A glutamine on one helix of the target, a bacterial YCII-related domain-containing protein, lay at the centre of this binding site. Glutamates flanked it, a patch of isoleucine and leucine lay just beyond, and a strand ran alongside.

The target sequence was: MLHVVIAHDGTAPGTFERRMKIRPDHMAQGEKMMDAGQFLFGGAIIDGAGKLAGGVLIVDFDSREEIDEWLQEEPYILHKVWDRVEVHPFLVPPQFLSLLPKYAEVSV

The starting nanobody was: QLQLVESGGGLVQAGGSMRLSCAASGTTSKYNVGWHRQAPGKQRELVAKIRKEDPWYDDSVKGRFTISRDNTKNTVYLQMNSLKVEDTAVYYCAALVSDSIVRFYWGQGTQVTVSS

Backbone model:
């Protein structure tokens, strides 16, 4: 099941320092999800000053409960780098499925 | 709306012990419930959390603090042993709720002061 996850960094002073401190744990979580085929594509949100302000992830889990299991353990959430996270079911039109690494070999 | 109320803070001598409690107005059994602390002039930081029966501790408190949960009382405890002056902070209970928006719900905090 495809979902889009939209995460927003907090605006409190020191959030960027926490992002840098926690980044190794966050990247390790992301690598596990990529290896399991659960994290398909994403990027950082950049603000008007060119600073990191959040993230967008396209994820593929078997259920919403599995997404909640991840989000309950997500280092950026637990350490308040991400202050607000939205989770939406996501539909990729057939003509764009081949752009996702997981579906590139099987797109029809 | 989920409400969290901390208790058990106060003044203690270095090397002493203290137990904090976090009572929730409803079940938190499927959520991470944790303790964050904010020392003067510093950022709020996670020090311990528990989800289901699986505790986690920051390295700064590992071996000295124990987090536990009583689901029949909707209460999470932080047993703090071998307290140091550096443990002086406001301690906040927080629950990470996964609803239409994923966010923390916070208590008002309880002061812990460790004197030398």
């Amino acid at each position: 099941m495809l979902h889009v996850v939209i995460a927003h960094d907090g605006t409190a002073p020191g959030t960027f320092e926490r992002r840098m401190k926690i980044r190794p744990d966050h990247m390790a979580q992301g690598e596990k999800m990529m290896d399991a085929g659960q994290f398909l594509f994403g990027g950082a949100i950049i603000d008007g000053a060119g600073k990191l302000a959040g993230g967008v992830l396209i994820v593929d889990f078997d259920s919403r409960e599995e997404i909640d299991e991840w989000l309950q353990e997500e280092p950026y959430i637990l350490h308040k780098v991400w202050d607000r996270v939205e989770v939406h079911p996501f539909l990729v039109p057939p003509q764009f499925l081949s752009l996702l690494p997981k579906y590139a070999e099987v797109s029809v | 709306q989920l409400q969290l109320v901390e208790s058990g803070g106060g003044l203690v001598q270095a090397g002493g012990s203290m137990r904090l409690s976090c009572a929730a107005s409803g079940t938190t059994s499927k959520y991470n419930v944790g303790w964050h602390r904010q020392a003067p002039g510093k950022q709020r930081e996670l020090v311990a959390k528990i989800r289901k029966e699986d505790p986690w501790y920051d390295d700064s408190v590992k071996g000295r603090f124990t987090i536990s949960r009583d689901n029949t009382k909707n209460t999470v405890y932080l047993q703090m042993n071998s307290l140091k002056v550096e443990d002086t902070a406001v301690y906040y209970c927080a629950a990470l709720v996964s609803d239409s928006i994923v966010r923390f719900y916070w208590g008002q905090g309880t002061q812990v002061t460790v004197s030398s």

Every structure and every effect on binding described here was predicted by computation, and none was measured. Numbering is sequential along each chain and follows no antibody scheme.

At the start, that glutamine, Gln72, met the binder's Asn32 in CDR1 and Leu96 and Ser98 in CDR3. Basic CDR2 residues faced target Glu69 and Glu73, while CDR3 reached along the strand at target Val85 and over the patch at Ile77 and Leu78. Each design was compared with the parent sequence, meaning the best one up to that point.

Threonine in place of Asn32 left the nanobody about as likely to bind, by the model. The threonine kept the hydrogen bonding with target Gln72 and the contact with Leu78, but gave up the bond to Glu73, which also lost its salt bridge to binder Lys49. Another small, neutral polar residue apparently served here, though the parent sequence kept asparagine.

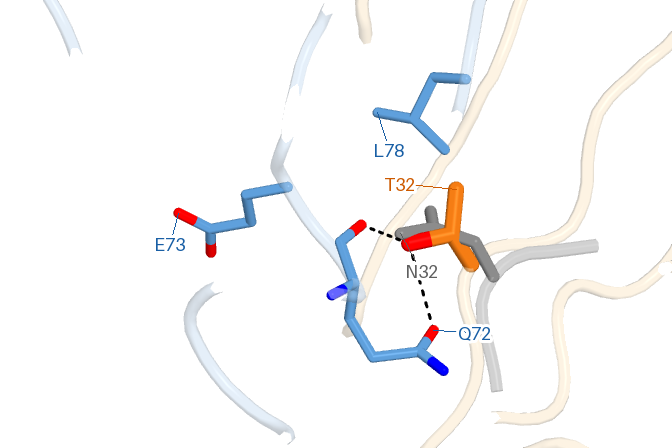
Threonine (orange) in place of binder Asn32 (gray), with target Gln72, Glu73 and Leu78 in blue. The close-ups each come from a single predicted structure, whose polar contacts are dashed; the text counts only contacts that most of the models share.

With threonine in place of Lys30 and tyrosine in place of Leu96, the model made binding far less likely. Lys30 in CDR1 had only grazed target Gln72, whereas Leu96 had rested against Gln72 and Ile77. No reliable complex emerged. Crowding by the tyrosine ring was a plausible cause, but the swaps were not tested apart.

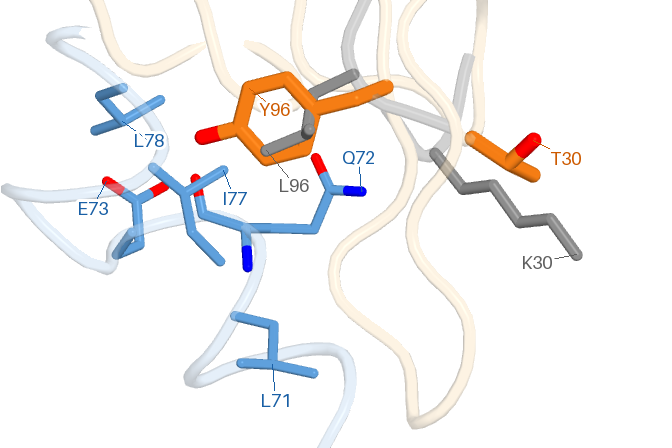
Tyrosine in place of Leu96 and threonine in place of Lys30, overlaid on the parent pose near target Gln72, Ile77 and Leu78.

A design with serine in place of Tyr31 and leucine in place of Asn32 was far less likely to bind, by the model, and its placement was uncertain. Tyr31 had hardly reached the target. Leucine could not reproduce the asparagine side chain's hydrogen bonds to target Gln72 and Glu73, which made it the likelier culprit of the CDR1 pair.

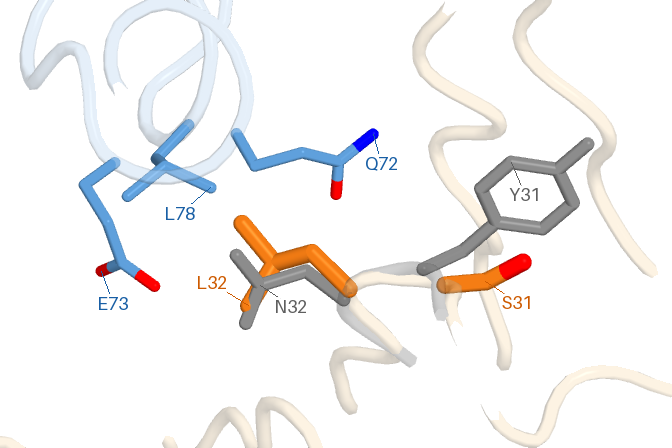
Leucine in place of Asn32 and serine in place of Tyr31, overlaid on the parent pose beside target Gln72, Glu73 and Leu78.

Glutamine in place of Tyr31, together with tryptophan in place of Phe104, made binding more likely in the model. Like phenylalanine, the CDR3 tryptophan lay against target Leu78 and Lys80, but its ring NH could also donate a hydrogen bond to the backbone of Ile77. Gln31 settled against target Gln72, and binder Asn32 traded its Glu73 and Leu78 contacts for further bonding to Gln72. Either swap might have supplied the gain, and both entered the parent sequence.

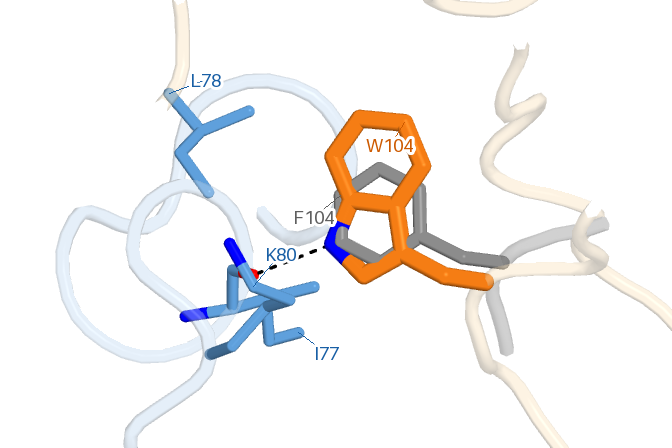
Tryptophan in place of Phe104, with target Ile77, Leu78 and Lys80.

The predicted chance of binding stayed about level with histidine in place of Lys52 and tyrosine in place of Ile101. In CDR2, histidine gave up the lysine's salt bridge to target Glu69. In CDR3, tyrosine lay on target Arg84 and Glu86 as isoleucine had. New hydrogen bonds elsewhere, including binder Arg44 to target Arg18, may have offset the loss. Neither swap was kept.

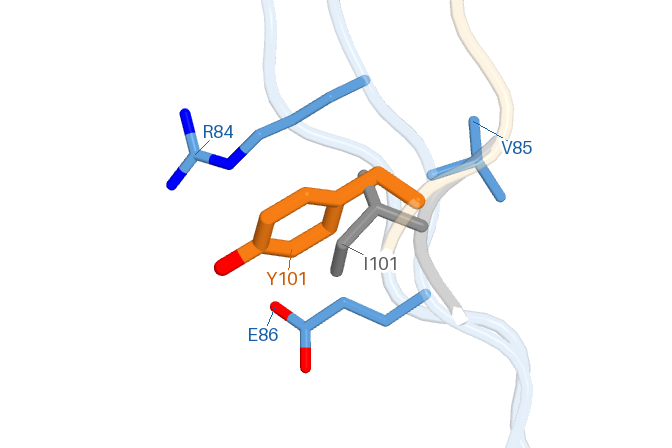
Tyrosine in place of Ile101, with target Arg84, Val85 and Glu86.

Serine in place of Arg51 made the nanobody far less likely to bind, by the model. This CDR2 arginine had formed salt bridges with target Glu69 and Glu73 while leaning on Gln72, and without it no dependable pose was found. Serine presumably lacked both the charge for the glutamates and the bulk to cover the helix.

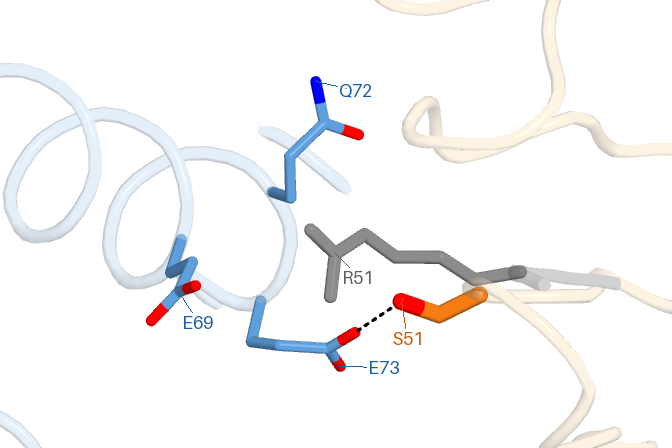
Serine in place of Arg51, with target Glu69, Gln72 and Glu73.

Next came tyrosine in place of Asn32 and lysine in place of Arg51, a design the model judged far less likely to bind and could not place with confidence. Tyrosine may have been too large for the asparagine's spot beside target Gln72. Lysine kept the charge but lacked the broad guanidinium group that had spanned target Glu69 and Glu73. Their separate effects remained unknown.

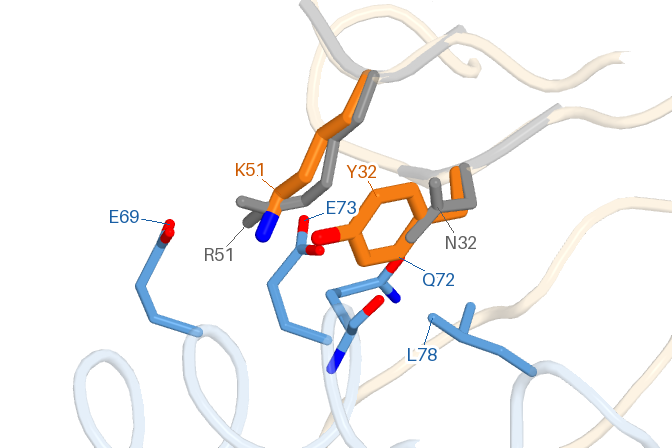
Tyrosine in place of Asn32 and lysine in place of Arg51, overlaid on the parent pose near target Glu69, Gln72 and Glu73.

Valine in place of Ser100 made no real difference to the modelled likelihood of binding. This CDR3 serine had only skimmed the target strand from Val85 to Val87, and valine made no lasting contact. The added hydrophobic surface seemed to have nothing to cover, and serine stayed.

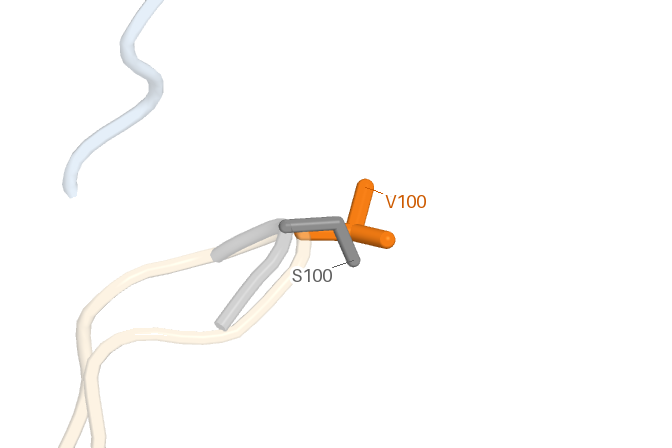
Valine in place of Ser100, with no target residue near enough to draw.

Binding became far less likely, by the model, with aspartate in place of Lys49 and methionine in place of Val102. No trustworthy pose remained. Lys49 in CDR2 had paired with target Glu73, so aspartate probably set like charges together. Val102 in CDR3 had touched target Leu71 and bonded backbone to backbone with Val85, a fit that a longer side chain could also have upset.

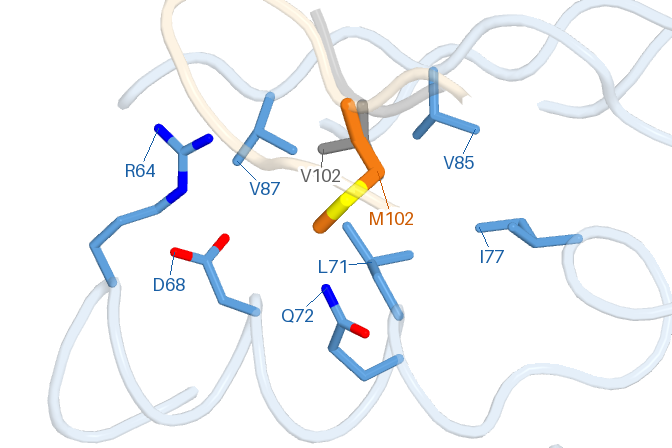
Methionine in place of Val102, with target residues including Leu71, Ile77 and Val85.

On its own, aspartate in place of Asn32 left the design far less likely to bind in the model, with no convincing complex. Aspartate has nearly the same shape as asparagine, but its side chain cannot donate a hydrogen bond to the backbone of target Gln72. It would also bring negative charge close to target Glu73. Matching the size was evidently not enough.

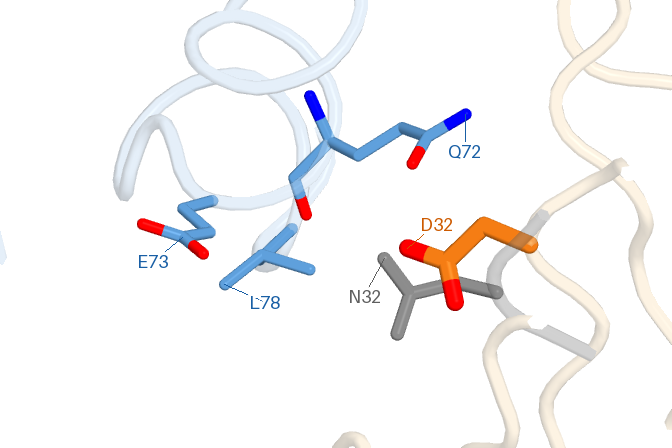
Aspartate in place of Asn32, with target Gln72, Glu73 and Leu78.

The model rated a design with arginine in place of Lys52 more likely to bind. Both residues formed a salt bridge with target Glu69, so the contacts alone did not explain the gain. Arginine's flat, charged head may have met the carboxylate with better geometry. Arg52 joined the parent sequence.

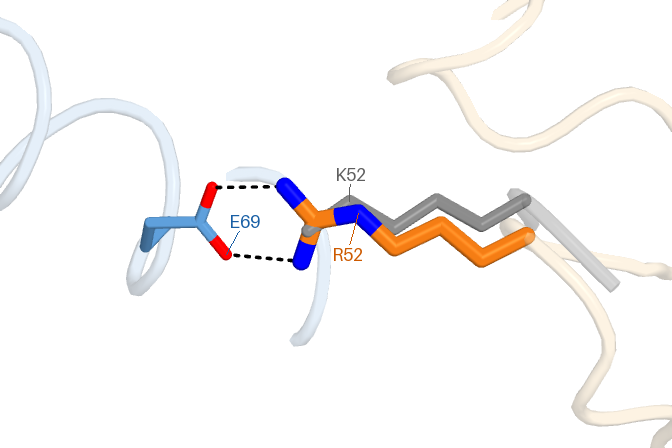
Arginine in place of Lys52, with target Glu69.

Glutamine in place of Leu96 and tyrosine in place of Ser98 together made predicted binding far less likely, and the pose was unresolved. Glutamine put a polar group where leucine had covered target Ile77. Tyrosine put a large ring where serine had fitted against target Asp68 and bonded to Gln72. Either could have disturbed this stretch of CDR3.

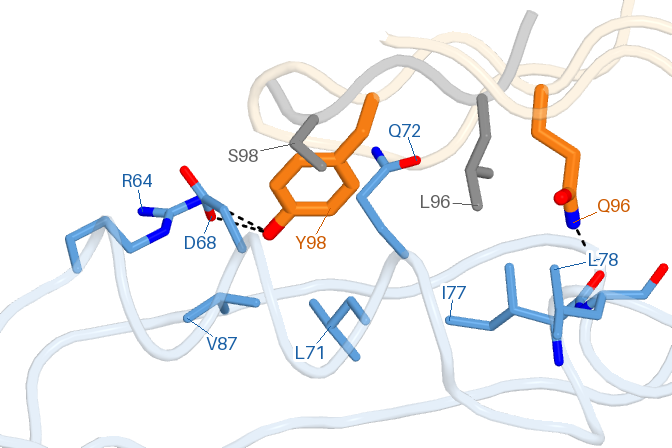
Tyrosine in place of Ser98 and glutamine in place of Leu96, with target residues including Asp68, Gln72 and Ile77.

With tyrosine in place of Gln31 and glycine in place of Asp99, the nanobody was more likely to bind, by the model. Position 31, now back to its starting residue, only brushed target Gln72 before and after. Gly99 kept the backbone hydrogen bond to target Arg64, and neighbouring Ser100 gained a main-chain bond with target Val87. Glycine's flexibility may have let CDR3 pair further along the strand, although that swap was not isolated. Both were carried forward.

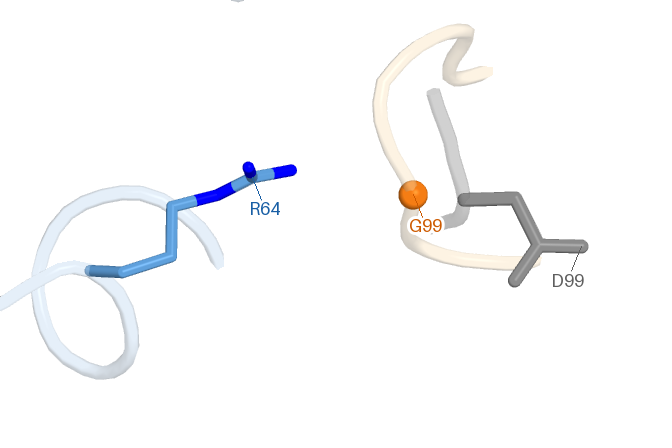
Glycine in place of Asp99, with target Arg64.

Methionine in place of Leu96, combined with alanine in place of Ser100, gave a design the model found far less likely to bind. Methionine retained the leucine's contacts and also reached target Leu78, while alanine kept the backbone bond with Val87. Binder Ile101 came away from target Arg84 and Glu86, and binder Arg44 lost its bond to target Arg18. With other contacts gained, these changes did not readily explain so large a drop.

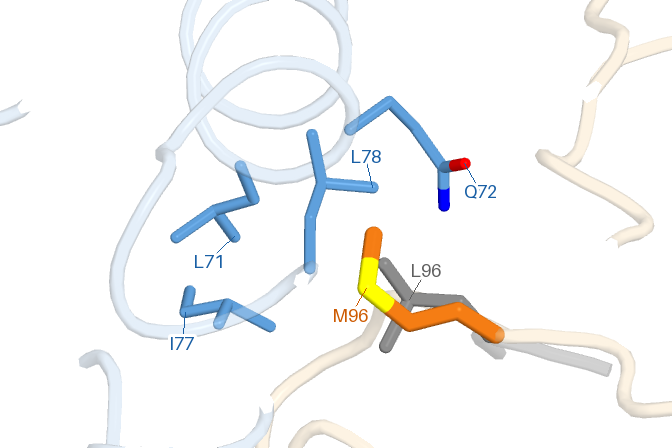
Methionine in place of Leu96, with target Leu71, Gln72, Ile77 and Leu78.

At the same positions, asparagine in place of Leu96 and aspartate in place of Ser100 made binding far less likely, by the model, which settled on no clear pose. The polar asparagine probably could not replace leucine against target Gln72 and Ile77. Ser100 had bonded to target Val87 through its backbone, something aspartate could in principle still do.

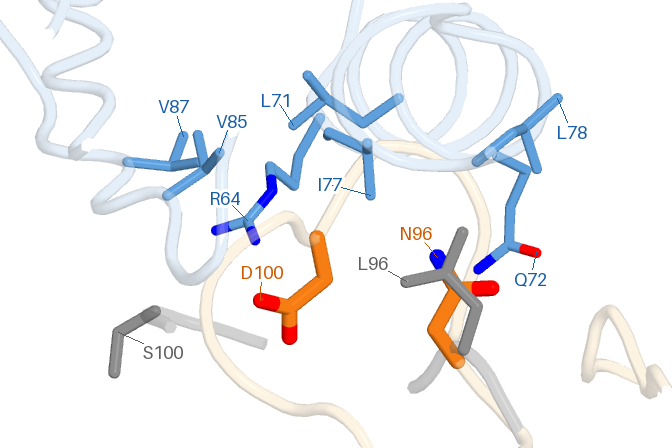
Asparagine in place of Leu96 and aspartate in place of Ser100, overlaid on the parent pose near target Gln72, Ile77 and Val87.

A design with tyrosine in place of Arg51 came out less likely to bind in the model. The ring lay against target Gln72 and Glu73, but the arginine's salt bridges were gone, as was the one from binder Lys49 to Glu73. The setback was milder than with serine, suggesting that bulk preserved part of the fit while charge still mattered.

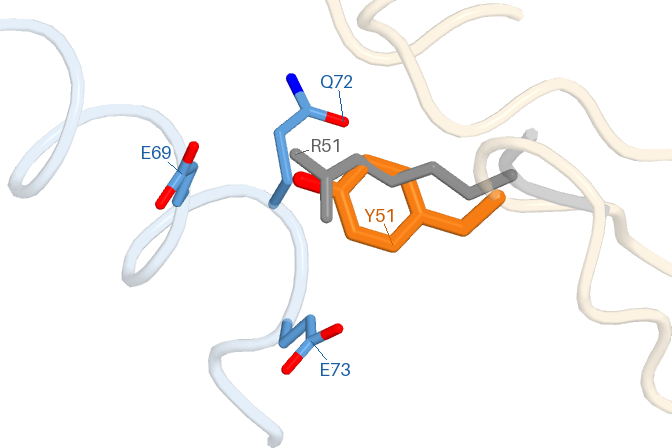
Tyrosine in place of Arg51, with target Glu69, Gln72 and Glu73.

For leucine in place of Gly99 and tyrosine in place of Ser100, the model predicted that binding was far less likely. Leu99 held the backbone bond to target Arg64, but Tyr100 lost the pairing with Val87 and scarcely met the strand. Binder Trp104 also parted from target Lys80. Adjacent bulky side chains may have forced CDR3 out of shape.

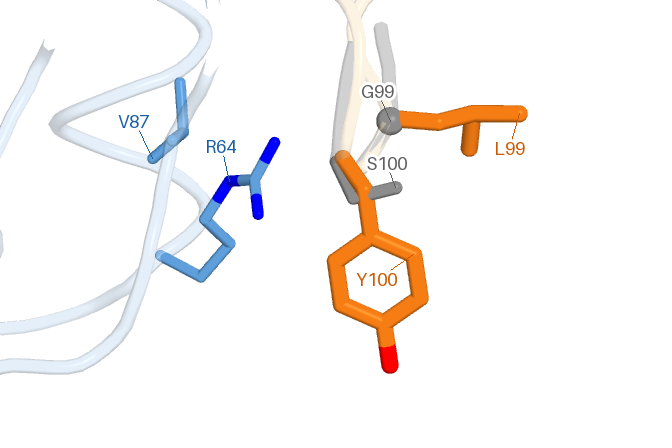
Tyrosine in place of Ser100 and leucine in place of Gly99, with target Arg64 and Val87.

Methionine in place of Tyr31 and serine in place of Gly99 lowered the modelled likelihood of binding. Position 31 stayed on the fringe, and Ser99 still bonded to target Arg64. However, binder Ser98 moved its hydrogen bond from target Gln72 to Asp68, and binder Arg44 lost its bond to target Arg18. This fitted a preference for glycine at 99, without ruling out an effect of the methionine.

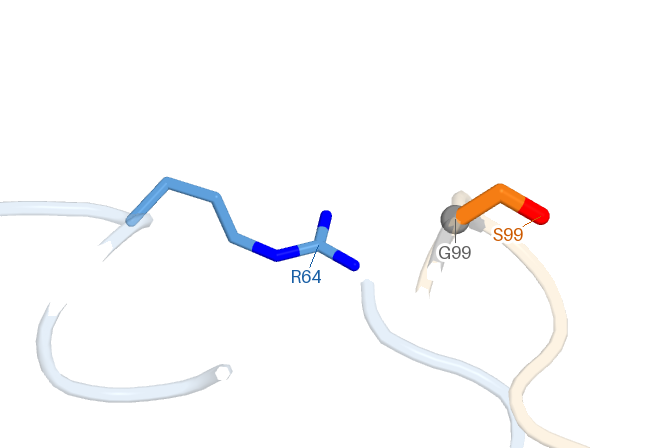
Serine in place of Gly99, with target Arg64.

Threonine in place of Asn32 with aspartate in place of Ser100 was, by the model, about as likely to bind as the parent sequence. Threonine reproduced the hydrogen bonds with target Gln72. Asp100 kept the backbone pairing with target Val87 and added a salt bridge to Arg64, with no net benefit, so neither swap was kept. Aspartate's acceptance here pointed to Asn96 as the problem in the earlier design that combined them.

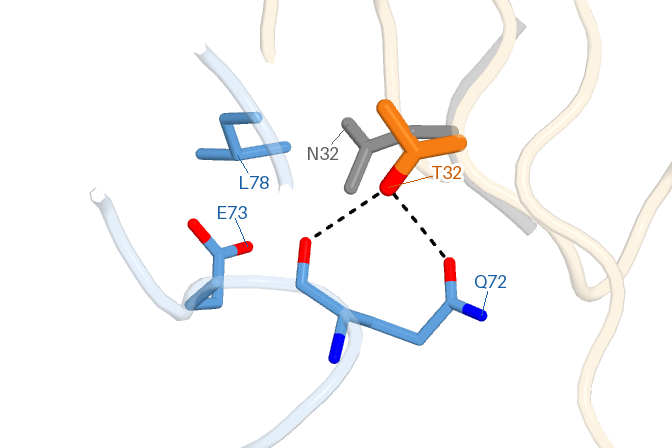
Threonine in place of Asn32, with target Gln72, Glu73 and Leu78.

The best design overall carried arginine in place of Lys52, glycine in place of Asp99 and tryptophan in place of Phe104. By the model, it was far more likely to bind than the starting nanobody, and its interface was predicted with confidence.

Its sequence was: QLQLVESGGGLVQAGGSMRLSCAASGTTSKYNVGWHRQAPGKQRELVAKIRREDPWYDDSVKGRFTISRDNTKNTVYLQMNSLKVEDTAVYYCAALVSGSIVRWYWGQGTQVTVSS

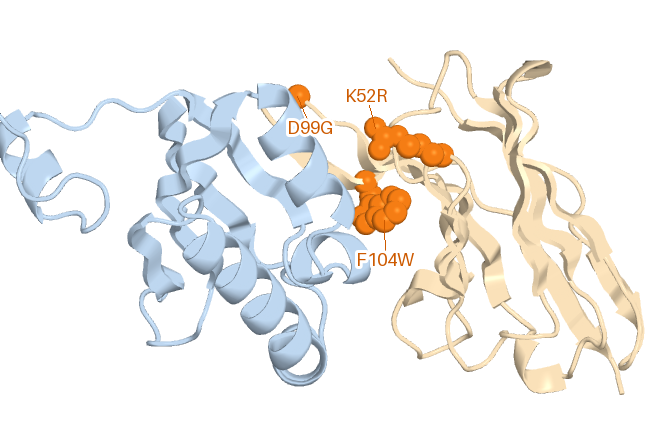
The whole final complex, with the target in pale blue, the binder in pale orange and side chains that differ from the start as orange spheres.

The predictions favored a binder that surrounded target Gln72 closely and met the neighbouring glutamates with positive charge. In CDR2 that meant Lys49 facing target Glu73, Arg51 spanning Glu69 and Glu73, and arginine over lysine at 52. Binder position 32 called for a small, neutral hydrogen-bonding residue, either asparagine or threonine. Leucine was preferred at 96, against target Ile77: every design that replaced it fared far worse, although each carried a second swap.

Along the target strand, the predictions favored backbone pairing from binder positions 100 and 102, with glycine at 99, a compact residue at 100, and Ser98 and Val102 left in place. Tryptophan at 104 covered the hydrophobic patch while bonding to the target backbone, though its support, like that for Gly99, came from paired swaps. The changes to avoid were loss of arginine at 51 and negative charge at 32, and, less certainly, an acid at 49, polar or larger residues at 96, and bulky side chains at 32 or from 98 to 100.